A phenylalanine on a β-strand stands out in the otherwise largely helical site considered here, which belongs to a stress-response A/B barrel domain-containing protein from Pleosporomycetidae. The binder is a nanobody. Every structure and binding outcome described below is a computational prediction, not a measurement.

The target sequence is: MPQIQRLTLFKIPDAADLDQALAAYAKLEANNQKDGKPYILQMKAYKLHEDERSQGYTLAARTVFASLDDMKYYDNDCPAHGELKATVKPLIKGGPPLVLYMDF

The starting nanobody is: QVQLVESGGGLVQAGGSLRLSCAASGSIFSRRAFGWYRQAPGKQRELVAAISSSGLANYADSVKGRFTISRDNAKNTVYLQMNSLKPGDTAVYYCNLLTWGAEDDPDYWGQGTQVTVSS

Folding the sequences together gives this model.
């Protein structure tokens, strides 16, 4: 079964809010657990350079999962991802995040 | 699947208080993050408060210091305590799960609870 790579792009226009979102991803890296063990194989969030072709997206997050089931757990059941959502969602302006995932 | 029912709205004078409740059904309440949203006539729905599974709370600037979101995992309920209410807080209030993109689906939202603040 292939691993799953996920890209999540956010429209977070304020610079201090971007720093907050980066800090939230650092907490996700430290605290993610499934059955008492870390399960997110790779993760990093990046501030994006300003460019009209980026269509207002300012932050990209990359997460890698061992399976689609782990990604479903991430979306539905992972408390550390819930912490991230509660922190980051109020900071988003101008539309929902773009969520993309593929075999890796 | 989680079902959410809002209650506790009503008519209140400016400066008054209301407590909204969001009763959830389903097996996974304790792992989920929730938000309270509001929508005034002619305006877009806005997130006013968010709470994580561990109880970490965040607020929109317009309500910070006046509203408190909380949760009771034993009762599968999320609350919004609204103090120092202003006429500008008049809206239908909705609770929902925090997700990255389900808000555009018209079936995503319940009926909400009306809050009307009179001067």
């Amino acid at each position: 079964m292939p691993q799953i790579q996920r890209l999540t792009l956010f429209k977070i226009p304020d610079a201090a809010d971007l720093d907050q979102a980066l800090a939230a991803y650092a907490k996700l890296e430290a605290n993610n657990q499934k059955d008492g063990k870390p399960y997110i194989l790779q993760m990093k969030a990046y501030k994006l350079h300003e460019d009209e072709r980026s269509q207002g997206y300012t932050l990209a997050a990359r997460t890698v999962f061992a399976s689609l089931d782990d990604m479903k757990y991430y979306d539905n059941d992972c408390p550390a991802h819930g912490e991230l959502k509660a922190t980051v969602k109020p900071l988003i302006k101008g539309g929902p995040p773009l969520v993309l995932y593929m075999d890796f | 699947q989680v079902q959410l029912v809002e209650s506790g709205g009503g008519l209140v004078q400016a400066g008054g208080s209301l407590r909204l409740s969001c009763a959830a059904s389903g097996s996974i309440f304790s792992r989920r993050a929730f938000g309270w949203y509001r929508q005034a006539p002619g305006k877009q729905r806005e997130l006013v408060a968010a709470i994580s599974s561990s109880g970490l709370a965040n607020y929109a600037d317009s309500v910070k210091g006046r509203f408190t979101i909380s949760r009771d995992n034993a009762k599968n309920t999320v609350y919004l305590q609204m103090n120092s209410l202003k006429p500008g807080d008049t809206a239908v209030y909705y609770c929902n799960l925090l997700t990255w993109g389900a808000e555009d689906d018209p079936d995503y939202w319940g009926q909400g609870t009306q809050v009307t603040v009179s001067s």

Residues are numbered sequentially along each chain, not by an antibody scheme. In the starting model, that phenylalanine, Phe10, meets the nanobody's CDR3. CDR1 lies against target Tyr73, Asn76, Asp77 and Gly82, and CDR2 against Glu83 and Ala86. Each mutant is made from and compared with the template, the best design so far, which is initially the starting nanobody.

## Asn58Asp

Asn58Asp, in CDR2, is computed to be strongly unfavorable. Binder Asn58 hydrogen-bonds to the backbone of target Ala86, whereas the mutant cannot be placed reliably on the target. Aspartate lacks the amide's hydrogen-bond donor, so a plausible cause is the loss of that bond, together with a negative charge left facing a backbone carbonyl.

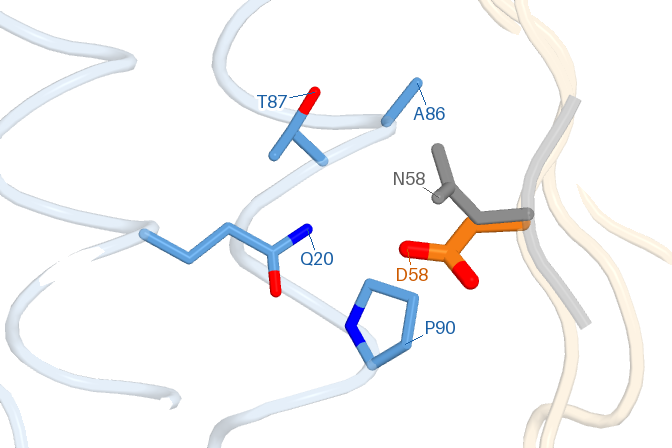
Asn58Asp is shown with the old side chain in gray, the new one in orange, and target Gln20, Ala86, Thr87 and Pro90 in blue. Each close-up shows one of several predicted models, with close polar atoms joined by dashes; the text counts only contacts that most of the models share.

## Ser52Glu

With Ser52Glu in CDR2, the nanobody is far less likely to bind, by the model. The serine rests against target Glu83 and hydrogen-bonds to it. The glutamate finds a hydrogen bond to target Thr87 but brings its negative charge close to Glu83. The pose shifts, and the bond from binder Arg31 to target Tyr73 is among the contacts lost. Repulsion and added bulk may both contribute.

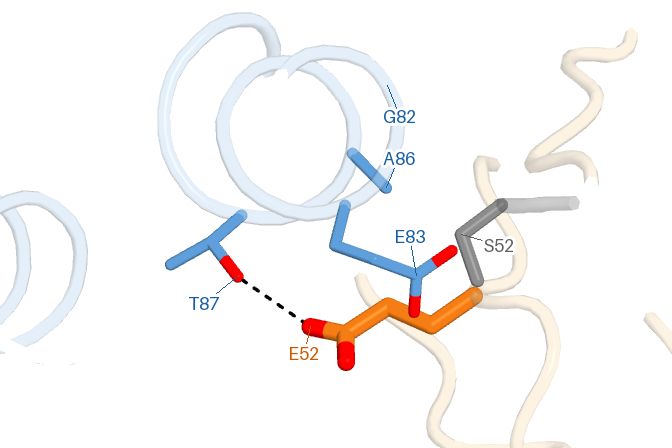
Ser52Glu is shown with target Gly82, Glu83, Ala86 and Thr87.

## Arg31Phe

The CDR1 substitution Arg31Phe is computed to be unfavorable. Arginine lies along target Asp77 and hydrogen-bonds to its backbone and to Tyr73, while phenylalanine only grazes Asp77 and Pro79. An aromatic ring with no donor groups appears poorly suited to this polar, acidic patch.

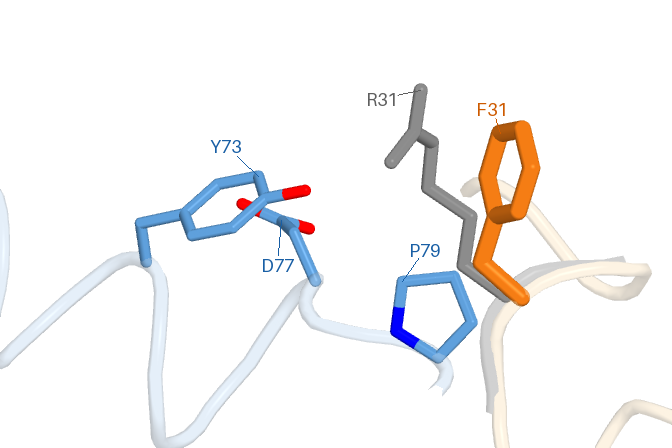
Arg31Phe is shown with target Tyr73, Asp77 and Pro79.

## Arg31Gly

Removing the same side chain through Arg31Gly also makes binding less likely in the model. Glycine keeps only marginal contact with target Asp77 and Pro79, and the arginine's hydrogen bonds disappear. Since large and small replacements fare alike, the loss of arginine's interactions is a likelier cause than crowding.

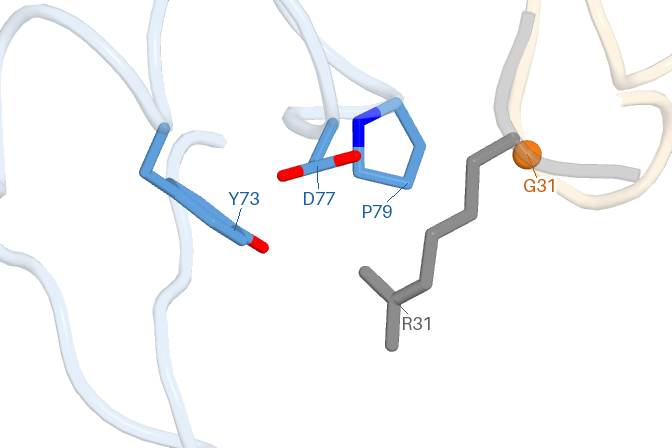
Arg31Gly appears beside target Tyr73, Asp77 and Pro79.

## Leu98Lys

Leu98Lys, in CDR3, is computed to be highly unfavorable. The leucine sits against target Lys85 and Ala86, and its backbone hydrogen-bonds to Lys85. With lysine, the model settles on no dependable arrangement of the complex. The likely difficulty is that a nonpolar contact becomes a positive charge next to a target lysine.

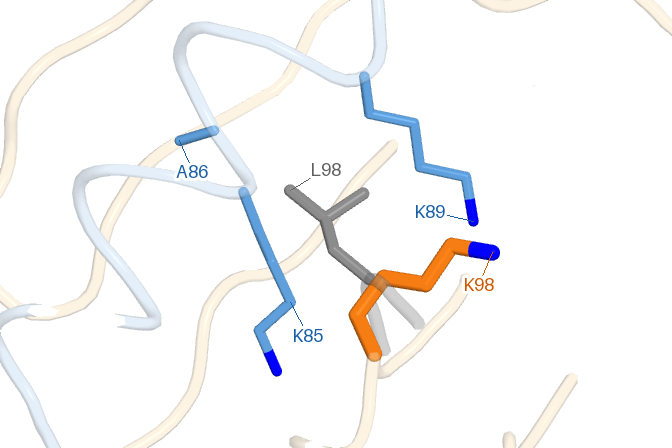
The Leu98Lys mutant is laid onto the template's pose, with target Lys85, Ala86 and Lys89.

## Ala102Arg

Ala102Arg, also in CDR3, is computed to be favorable. Neither alanine nor arginine makes a persistent contact with the target, so the contacts do not explain the gain. This mutant becomes the template, and Arg102 is carried forward.

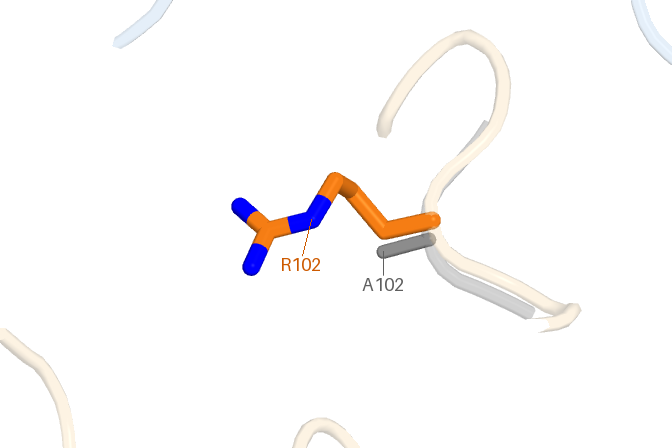
Ala102Arg is shown with no target residue close enough to be drawn.

## Leu56Ile

The CDR2 mutant Leu56Ile is less likely to bind than the new template, by the model. Leucine brushes target Glu83, Ala86 and Thr87, and isoleucine only Glu83 and Ala86. Elsewhere, binder Arg31 gains contact with target Pro79, and binder Ser53 a hydrogen bond to Glu83. These changes offer no clear reason for the decline.

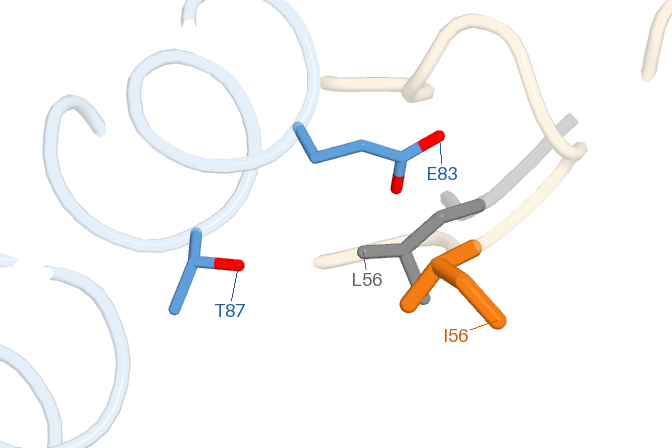
Leu56Ile is shown with target Glu83 and Thr87.

## Ala33Gln

In CDR1, Ala33Gln is computed to be strongly unfavorable. The alanine methyl group fits against target Gly82, where the absence of a side chain allows a close approach to the helix. Glutamine lies against target Asn76 instead, and binder Trp100 loses its hydrogen bond to target His81. The space over Gly82 seems too small for the longer residue.

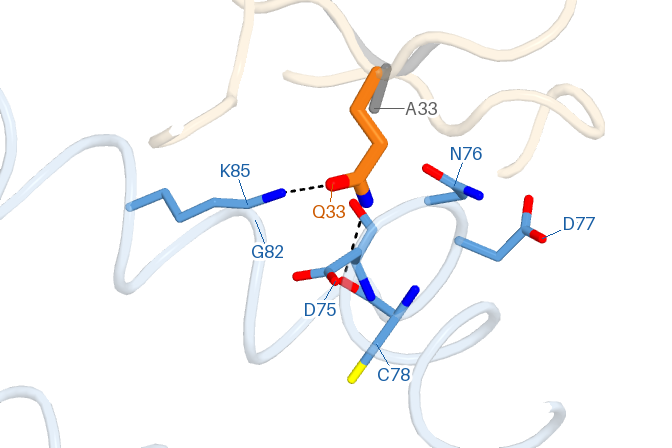
Ala33Gln is shown with the template laid onto the new pose, near target Asn76, Asp77, Gly82 and Lys85.

## Ser52Asp

By the model, Ser52Asp leaves the nanobody much less likely to bind. The serine's hydrogen bond to target Glu83 is gone, and in a shifted pose the aspartate meets target Tyr73, Asp77 and Pro79, bonding to Tyr73 but lying near the like charge of Asp77. CDR1 loses interactions with target Asn76, Asp77 and Gly82. As with glutamate, an acidic side chain here appears incompatible with the acidic surface opposite.

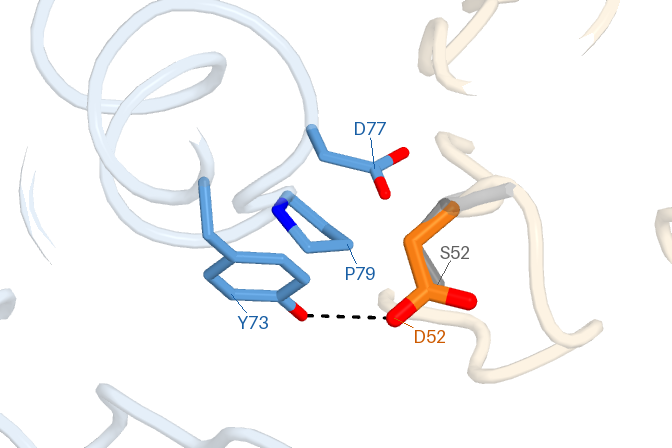
Ser52Asp is shown with the template laid onto the new pose, near target Tyr73, Asp77 and Pro79.

## Ile28Val

Ile28Val, in CDR1, is computed to be neutral. Isoleucine only skims target Asp77, and the shorter valine has no lasting contact. So peripheral an interaction probably contributes little, and the template keeps Ile28.

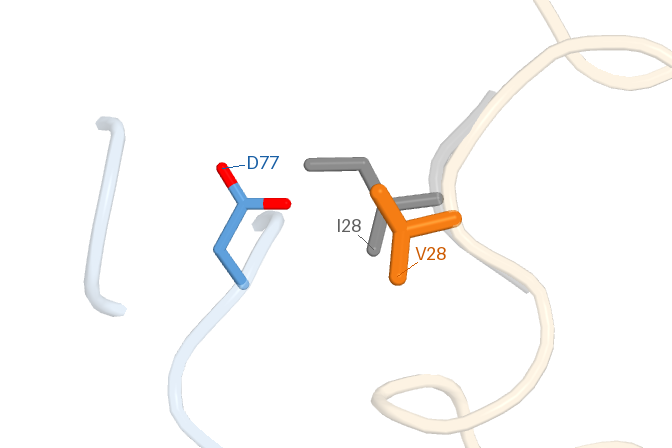
Ile28Val appears beside target Asp77.

## Ala33Leu

The Ala33Leu mutant is far less likely to bind, according to the model. Where alanine nestles against target Gly82, leucine yields no trustworthy pose. Polar glutamine and nonpolar leucine are both costly at this CDR1 position, which points to size as the constraint.

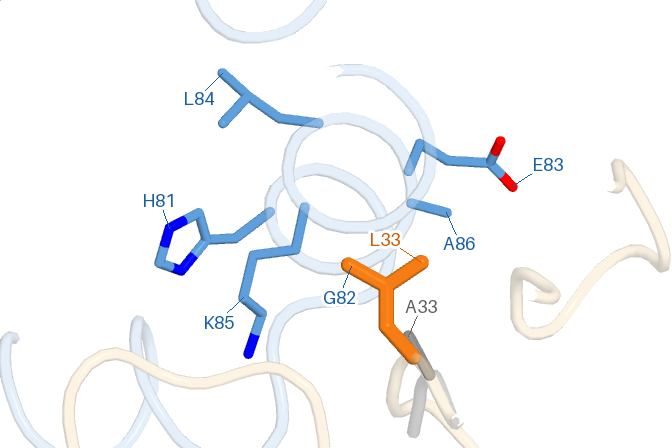
The Ala33Leu mutant is laid onto the template's pose, with target residues His81 through Ala86.

## Ile51Leu

Ile51Leu, in CDR2, leaves the modelled likelihood of binding essentially unchanged. Either residue makes only glancing contact with target Ala86, so exchanging these isomers presumably alters little at the interface. The substitution is not retained.

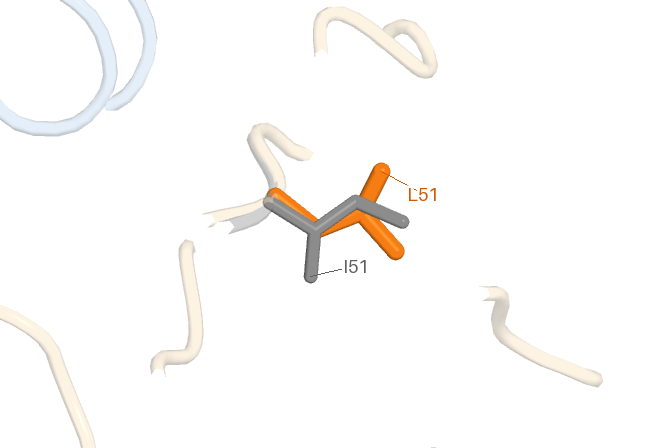
Ile51Leu is shown with no target residue near enough to be drawn.

## Ser54Ile

Ser54Ile, further along CDR2, is computed to be unfavorable. The serine hydroxyl hydrogen-bonds to target Glu83, whereas isoleucine merely leans against that residue. The carboxylate thus trades a polar partner for hydrocarbon, which probably accounts for the penalty.

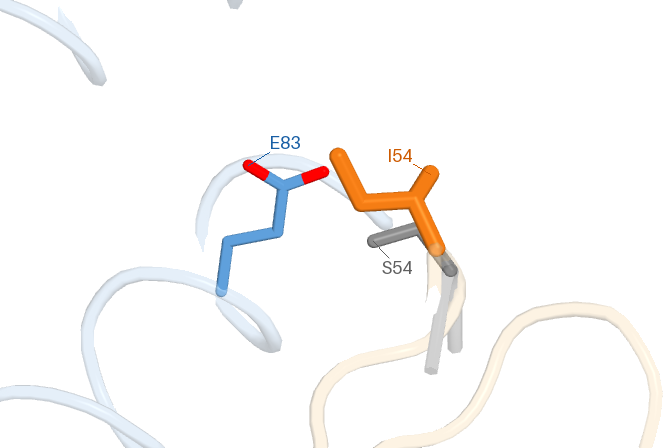
Ser54Ile appears beside target Glu83.

## Ser52Gly

Ser52Gly makes the nanobody more likely to bind, by the model. Glycine gives up the serine's hydrogen bond to target Glu83 and only lightly touches Gly82, Glu83 and Ala86. However, binder Ser53 gains a backbone hydrogen bond to Glu83, and both Ser53 and Arg31 of the binder now reach target Pro79. Removing the side chain may let CDR2 settle closer to the helix. Gly52 joins Arg102 in the template.

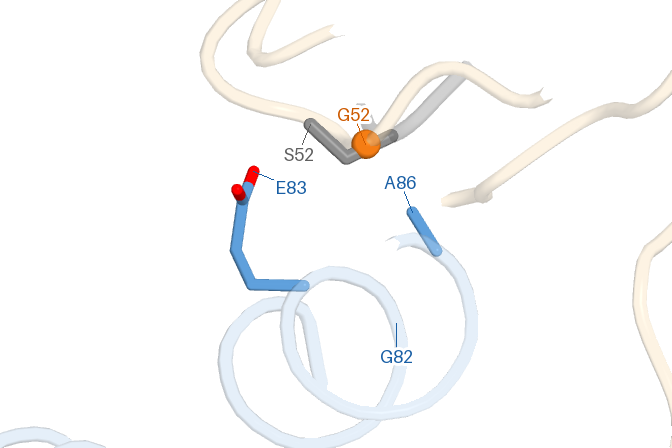
Ser52Gly is shown with target Gly82, Glu83 and Ala86.

## Trp100Ile

The CDR3 substitution Trp100Ile is computed to be severely unfavorable. Tryptophan lodges among target Phe10, Leu84, Lys85, Val88, Lys89, Ile92 and Pro97, and hydrogen-bonds to His81. Isoleucine retains only the contacts with Lys85 and Pro97. Hydrophobicity alone seems insufficient, since the short, branched side chain neither fills this pocket nor offers a donor.

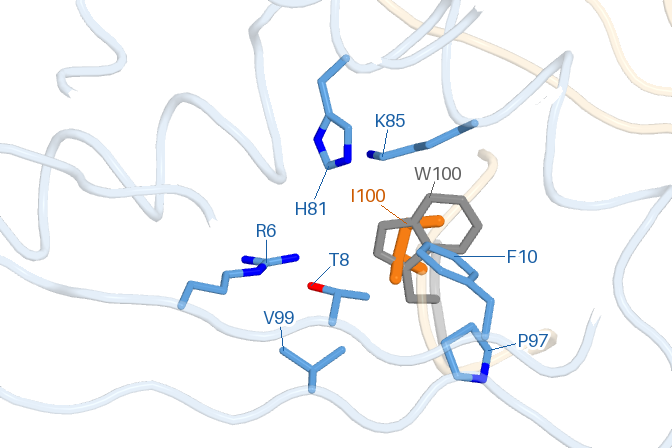
Trp100Ile is shown with target residues including Phe10, His81, Lys85 and Pro97.

## Ser53Pro

In CDR2, Ser53Pro is computed to be favorable. Serine touches target Pro79 and hydrogen-bonds to Glu83 through its backbone and side chain. Proline forfeits those bonds but lays its ring across Pro79, Gly82 and Glu83. Binder Arg31 recovers hydrogen bonds to target Tyr73 and the Asp77 backbone, while binder Leu98 gains contact with target Lys89 and loses its backbone bond to Lys85. A closer fit and a stiffer loop may outweigh the lost bonds. Pro53 is added to the template.

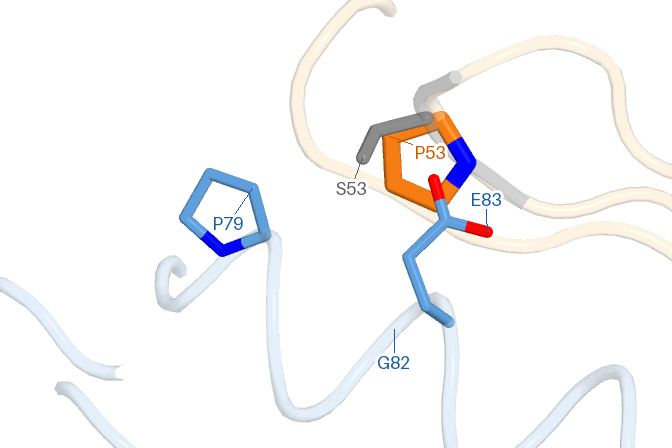
Ser53Pro is shown with target Pro79, Gly82 and Glu83.

## Trp100Tyr

With Trp100Tyr, the model finds binding less likely. Tyrosine keeps the tryptophan's contacts with target Phe10, Lys85 and Pro97 and adds Val99, but loses Leu84, Val88, Lys89, Ile92 and the bond to His81. Binder Arg31 loses its hydrogen bonds, although binder Leu98 regains its bond to Lys85. The penalty is milder than that of isoleucine on the earlier template, suggesting that a smaller aromatic ring partly replaces the indole.

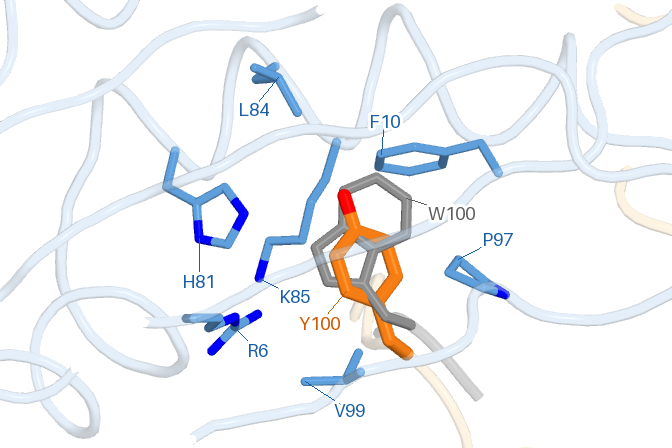
Trp100Tyr is shown with target residues including Phe10, His81, Leu84, Lys85, Pro97 and Val99.

## Leu56Ile with Gly52 and Pro53

On the current template, Leu56Ile is computed to be neutral and is not adopted. Leucine and isoleucine each just graze target Glu83. The same substitution is unfavorable before Gly52 and Pro53 are introduced, so its effect may depend on the rest of CDR2.

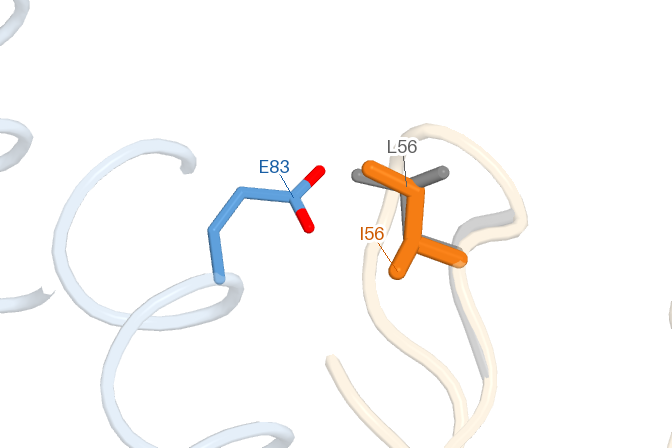
Leu56Ile appears beside target Glu83.

## Arg32Lys

The CDR1 mutant Arg32Lys is about as likely to bind as the template, by the model. Lysine preserves the hydrogen bond to the backbone of target Asn76 and adds a salt bridge with Asp77, but binder Arg31 loses its bonds to target Tyr73 and the Asp77 backbone. The gain and the losses may cancel, and Arg32 stays.

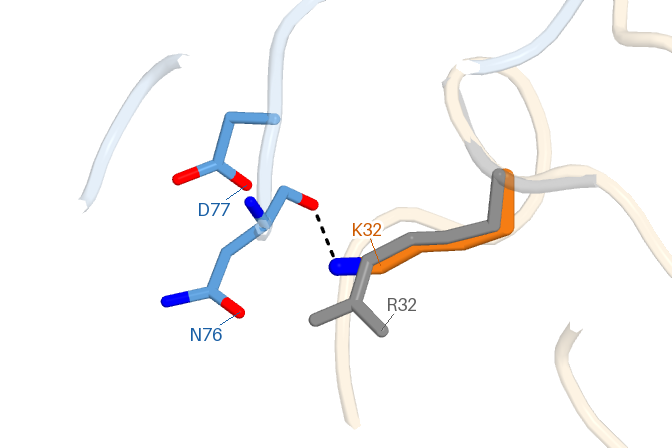
Arg32Lys is shown with target Asn76 and Asp77.

## The resulting design

The best design combines Ser52Gly, Ser53Pro and Ala102Arg. By the model, it is far more likely to bind than the starting nanobody, and its interface is predicted with confidence.

Its sequence is: QVQLVESGGGLVQAGGSLRLSCAASGSIFSRRAFGWYRQAPGKQRELVAAIGPSGLANYADSVKGRFTISRDNAKNTVYLQMNSLKPGDTAVYYCNLLTWGREDDPDYWGQGTQVTVSS

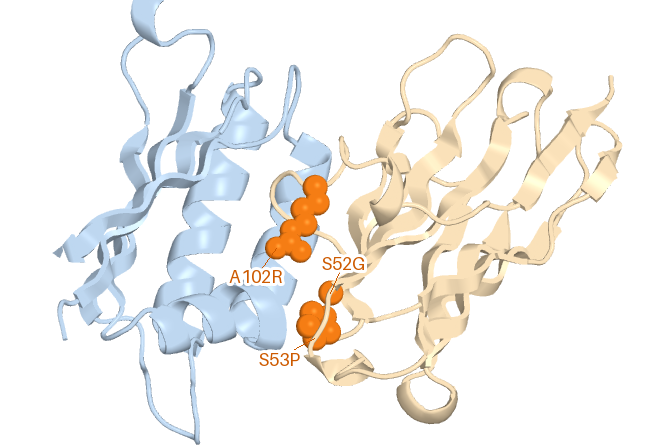
The whole final complex is shown with the target in pale blue, the binder in pale orange, and the side chains that differ from the start as orange spheres.

The predictions favor a binder that fills the pocket at target Phe10 with a large aromatic residue, tryptophan being the best of those tried at position 100. They also favor nonpolar Leu98 against target Lys85 and Ala86. Near target Gly82, compact residues are preferred: alanine at binder position 33, glycine at 52 and proline at 53.

Around this close fit, the predictions favor hydrogen-bond donors, with binder Arg31 facing target Tyr73 and Asp77, Ser54 facing Glu83, and Asn58 facing the Ala86 backbone. Either arginine or lysine serves at binder position 32, conservative changes at 28 and 51 matter little, and Arg102 is favored without an evident contact. Binder Leu47, Thr99 and Glu103 all engage target Lys89, but their importance is untested.

The changes to avoid, by the model, are acidic residues at binder positions 52 and 58, lysine at 98, larger side chains at 33, smaller ones at 100, and replacements at 31 or 54 whose side chains cannot hydrogen-bond.